Minibinder design against a transmembrane protein from Terriglobia

The target was a transmembrane protein from Terriglobia, and the sequence used may be one domain of it.

Target sequence: MRLHAQRTRILTGLALFGLLAGSRAATSEPEDELKSAIVLSFLRYSEWPHRASAGTPLTVGVLGRTSFAQVLHRALDGKVVNDRAIRLLEIKSAGELQGCQVLYVASEKAVEIKPALAEAHSMHALTIGESDHFLEYGGAVNLLLVDGHMSFEVNLQALAGTGVEISSKLLRYGQIKGRRP

Starting binder sequence: SDEGKVPVRLGISVEEFEEYIERERERRRRNGDDDDDDDDDDDDSSDEYVDFAMERVMRSILRQLRRLQ

Every structure and outcome described here came from computed predictions, and none was measured.

The first variant made the swaps E3D and L10E in the binder, and per the model they probably impaired recognition of the target severely. The binder's loop residue L10 had rested against target I38 and F152, while its E3, also in a loop, only grazed target Q157. The variant could not be placed reliably, so its new contacts were unknown. A charge on a hydrophobic patch was the likelier cause, although neither swap was tested alone.

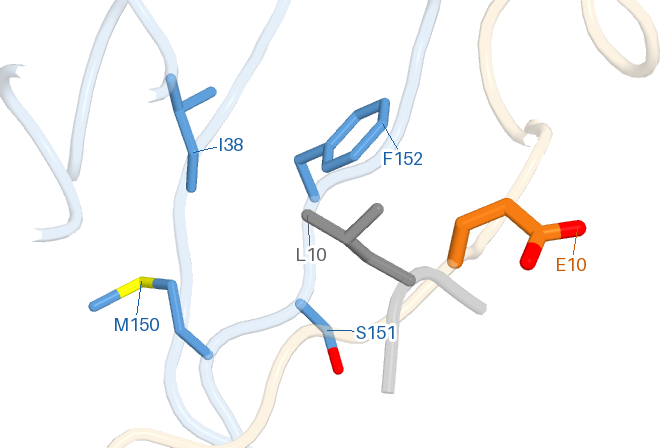
Binder swap L10E, with the old side chain in gray, the new one in orange and target I38, M150, S151 and F152 in blue. Each close-up shows one of several predicted models, with close polar atoms joined by dashes; a bond that most other predictions lack is treated as absent in the text.

Relative to the starting design, a variant with E55F and L68R, both in the binder's second helix, was predicted to bind worse. F55 leaned on target L171, replacing the faint contacts of E55 with target Y45, L170 and Y173. R68 kept the leucine's contact with target L156 but lost Q157. The new aromatic contact apparently did not make up for what the pair gave away, and both swaps were dropped.

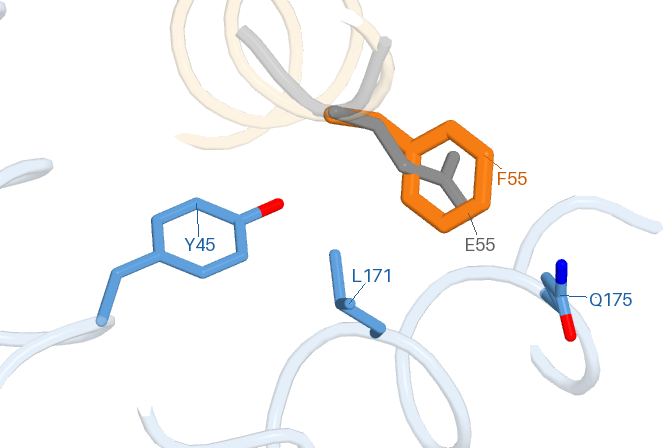
Binder swap E55F near target Y45, L171 and Q175, with the old binder laid onto the new pose.

Predicted binding by the R9E and D39K variant resembled that of the starting design. Position 9, in the binder's strand, only brushed target S151 as either arginine or glutamate, and position 39, in the second helix, had no lasting target contact in either form. Binder L62 picked up target S168. The charge reversals were probably tolerated because neither side chain did much at the interface. Neither was kept.

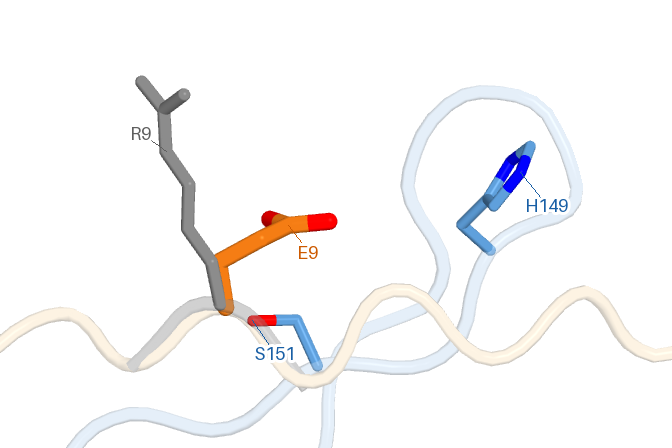
Binder swap R9E beside target H149 and S151.

With L65F and R67L in the second helix, the modelled interaction was badly undermined. Binder L65 had fitted among target L156, L159, A160 and I166, and F65 lost A160 from that set. Position 67 made no steady contact before or after. Elsewhere, binder M54, M58 and Q64 lost target I38, I166 and L156, respectively. One reading is that the larger ring disturbed the seating of the helix, though R67L may have contributed.

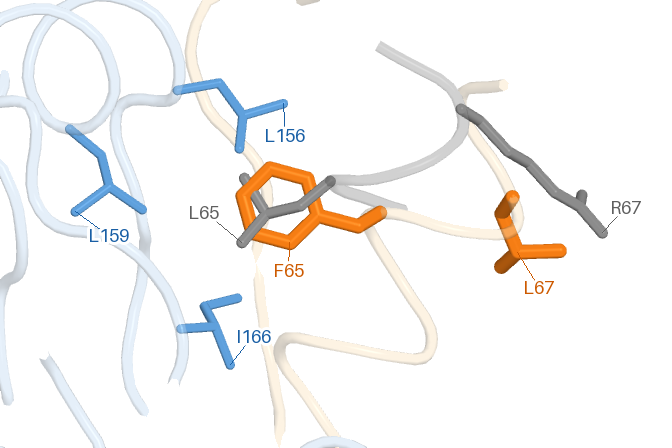
Binder swaps L65F and R67L with target L156, L159 and I166, the old binder laid onto the new pose.

Per the model, F17P and I61M probably impaired recognition greatly, and the starting design stayed in place. In the binder's first helix, F17 had lain against target E33 and L34, and in the second, I61 had met target F152 and V154. No dependable pose emerged for the variant. Proline lacks the backbone NH that a helix needs for hydrogen bonding, which made it the stronger suspect, but the effect of I61M could not be separated.

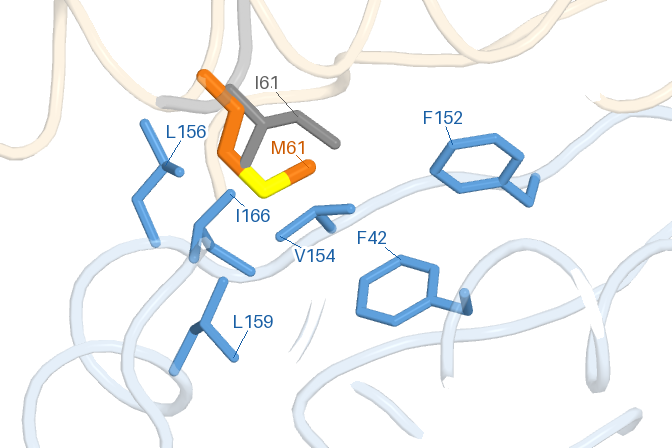
Binder swap I61M among target F42, F152, V154, L156, L159 and I166.

Relative to the starting design, the V8L and D47I variant was predicted to bind better. In the binder's strand, L8 kept the valine's packing and backbone hydrogen bond with target F152, while a hydrogen bond to target S151 disappeared. In the second helix, I47 gave up the aspartate's salt bridge with target R44 and lay across L40, S41 and R44. Binder L10 also gained target M150. Broader nonpolar contact plausibly outweighed the lost polar bonds. Both swaps were carried forward in what became the best design so far.

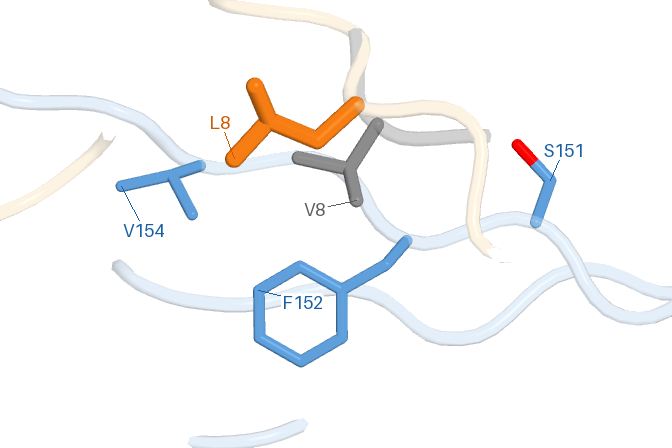
Binder swap V8L next to target S151, F152 and V154.

Computed binding by the E24D and I61A variant trailed that of the best design so far. Position 24, in the first helix, held no target contact with either acid. Binder I61 had pressed on target F152 and V154, whereas A61 only skimmed target L156 and I166. Although binder L65 gained contact with I166, the small alanine probably left this hydrophobic surface underfilled. The pair was discarded.

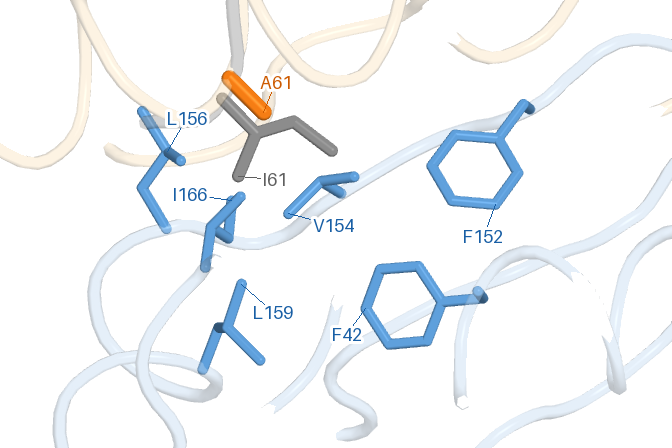
Binder swap I61A among target F42, F152, V154, L156, L159 and I166.

With L10Q and R25W, the predicted interaction was heavily undermined. Binder L10 had covered target I38, M150 and F152, and Q10 held none of them. In the first helix, W25 lost the arginine's marginal contact with target E33, while binder L8 gained target S151. Glutamine is uncharged, so the result suggested that even a neutral polar group suited the patch under position 10 poorly, though the tryptophan could have shared the blame.

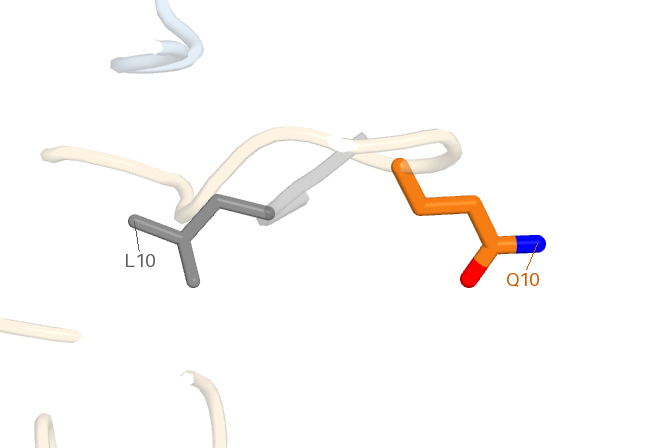
Binder swap L10Q, with the old binder laid onto the new pose and no target residue close enough to draw.

Per the model, L10F and E48V probably impaired recognition of the target. Binder F10 retained target F152 but lost I38 and M150, and V48, in the second helix, removed the salt bridge from E48 to target R179. Binder L68 gained target Q157. The setback was milder than in the variants with a polar residue at position 10, consistent with a ring that suited the patch in chemistry but not in shape. The lost salt bridge may also have mattered.

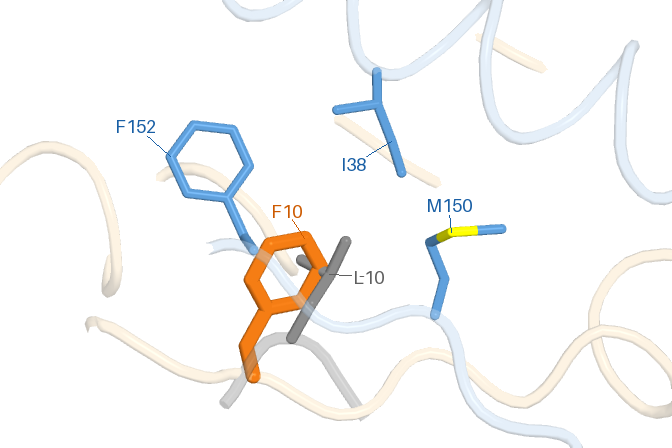
Binder swap L10F against target I38, M150 and F152.

Relative to the best design so far, the I12Y and R59M variant was expected to bind far worse. The binder's loop residue I12 had touched target L34 and shared a backbone hydrogen bond with target M150, while R59, in the second helix, scarcely reached target L171. The variant gave no trustworthy pose. A bulky tyrosine might have crowded the loop away from M150, but there were no new contacts to confirm this.

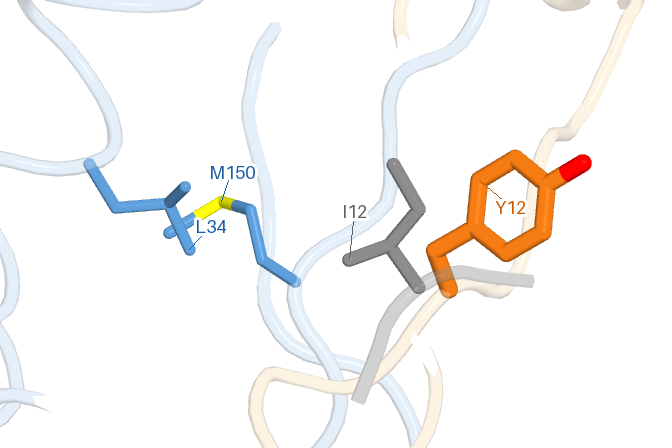
Binder swap I12Y near target L34 and M150.

Predicted binding by the L10D and E48R variant fell far behind that of the best design so far. Binder D10 lost the leucine's hold on target I38, M150 and F152, and R48 lost the salt bridge to target R179, whose charge it now shared. The pose shifted, and binder V6, M58 and I61 parted from target L156, I166 and V154, respectively. As with glutamate and glutamine, a polar residue at position 10 accompanied a large loss, probably because such groups are costly to bury.

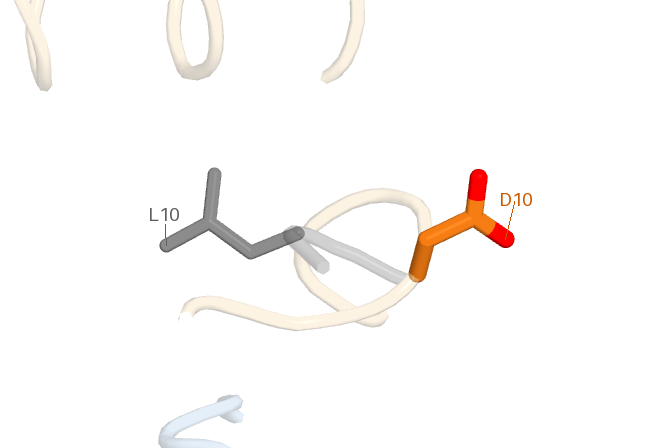
Binder swap L10D, with the old binder laid onto the new pose and no target residue near enough to show.

With V50A and L68I in the second helix, the modelled interaction was essentially undisturbed. Binder A50 kept target A37 but no longer reached I38, and I68 met target L156 as the leucine had. Binder D51 and M54 gained contacts with target Y45, while L8 stopped packing against target F152. These gains and losses may have cancelled, and the swaps were not kept.

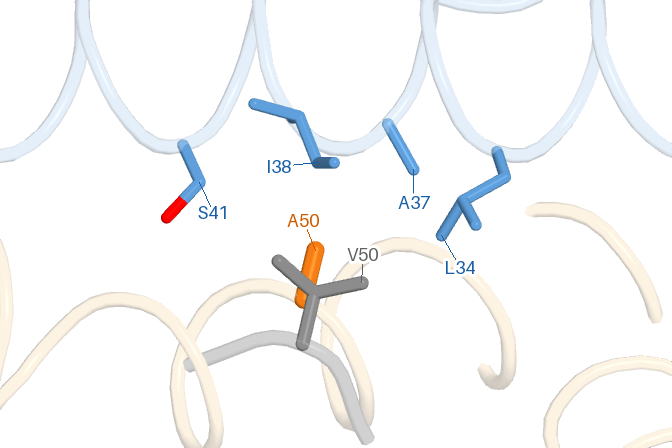
Binder swap V50A beside target L34, A37, I38 and S41.

Per the model, I47Y and M54L, again in the second helix, probably impaired recognition. Binder I47 had spanned target L40, S41 and R44, but Y47 touched only L40. Binder L54 kept target S41, F42 and F152 and lost the methionine's contact with I38. A branched leucine may have lacked the reach of methionine, but both positions shed contacts, so neither could be singled out.

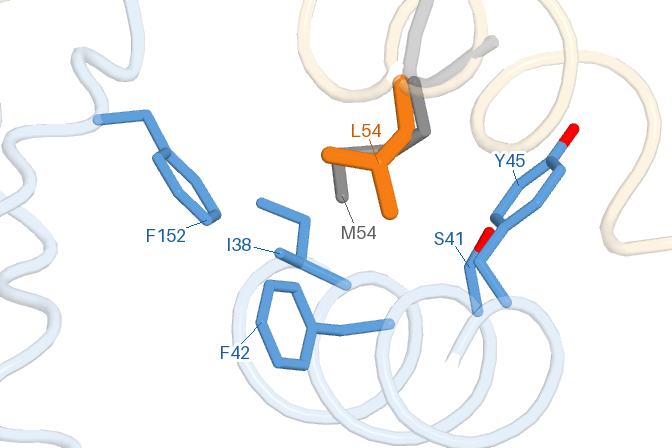
Binder swap M54L among target I38, S41, F42, Y45 and F152.

Relative to the best design so far, the Y20R and D51G variant was predicted to bind better. Position 20, in the first helix, had no steady target contact as either residue. In the second helix, D51 had made a hydrogen bond to target S41 and a salt bridge to R44, whereas G51 made only a backbone hydrogen bond to target Y45. Binder K5, I21 and L68 gained target E153, E33 and Q157, respectively, and I61 lost target F152. Removing the side chain may have let the helix settle differently, but the contacts did not clearly explain the gain. Both swaps were carried forward.

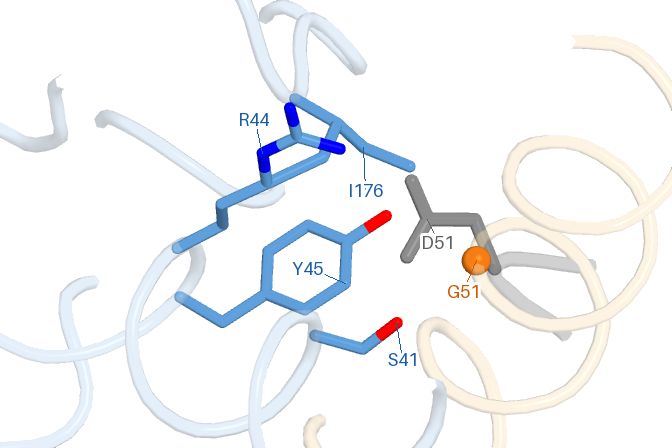
Binder swap D51G near target S41, R44, Y45 and I176.

Expected binding by the G4N and F17I variant resembled that of the best design so far. The binder's loop residue N4 preserved the backbone hydrogen bond with target L156 and added contact with Q157. In the first helix, I17 kept target L34 and traded E33 for P30, and binder I61 gained target F42. Position 17 thus seemed able to accept a nonpolar side chain without a ring. Neither swap was retained.

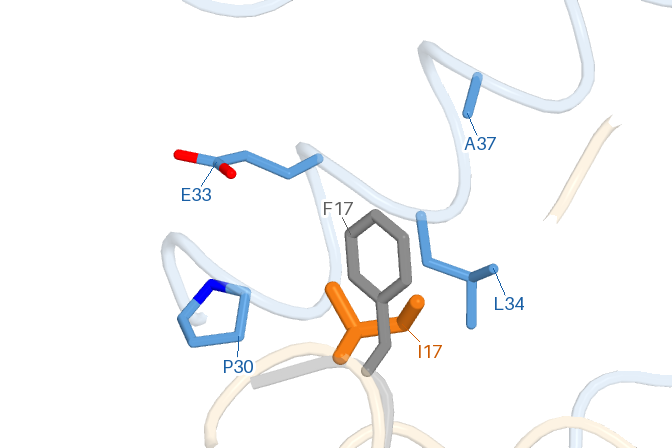
Binder swap F17I beside target P30, E33, L34 and A37.

The best design overall carried V8L, Y20R, D47I and D51G. It was predicted to bind far better than the starting design, and its interface was modelled with confidence.

Final binder sequence: SDEGKVPLRLGISVEEFEERIERERERRRRNGDDDDDDDDDDDDSSIEYVGFAMERVMRSILRQLRRLQ

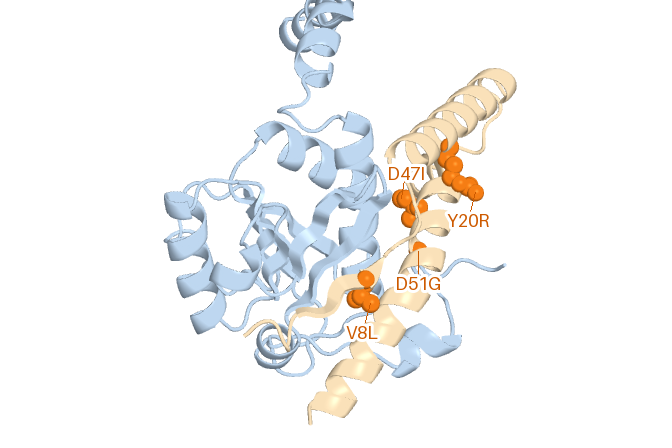
The whole final complex, with the target in pale blue, the binder in pale orange and the side chains that differ from the start as orange spheres.

The predictions favored a binder that paired its backbone with the target's strand and covered the neighboring hydrophobic surface. Binder G4, V6, L8, L10, I12 and V14 supplied backbone hydrogen bonds along the target from G148 to L156. Position 10 did best as leucine, lying on target I38, M150 and F152. Near target L34, isoleucine was favored at binder position 12, and either phenylalanine or isoleucine served at 17.

On the binder's second helix, the predictions favored methionine at 54 and aliphatic side chains at 61 and 65, which together with M58 covered target I38, F42, F152, V154, L159 and I166. Isoleucine at 47 and glycine at 51 were preferred over aspartates despite the lost salt bridges to target R44, although each came with a partner swap, leucine at 8 and arginine at 20 respectively. Binder positions 4, 9, 39 and 50 tolerated the changes tried, and 68 accepted isoleucine. As far as paired swaps could show, the things to avoid were polar or charged residues at 10, aromatic rings at 10, 12, 47 or 65, proline at 17, and a side chain as small as alanine at 61.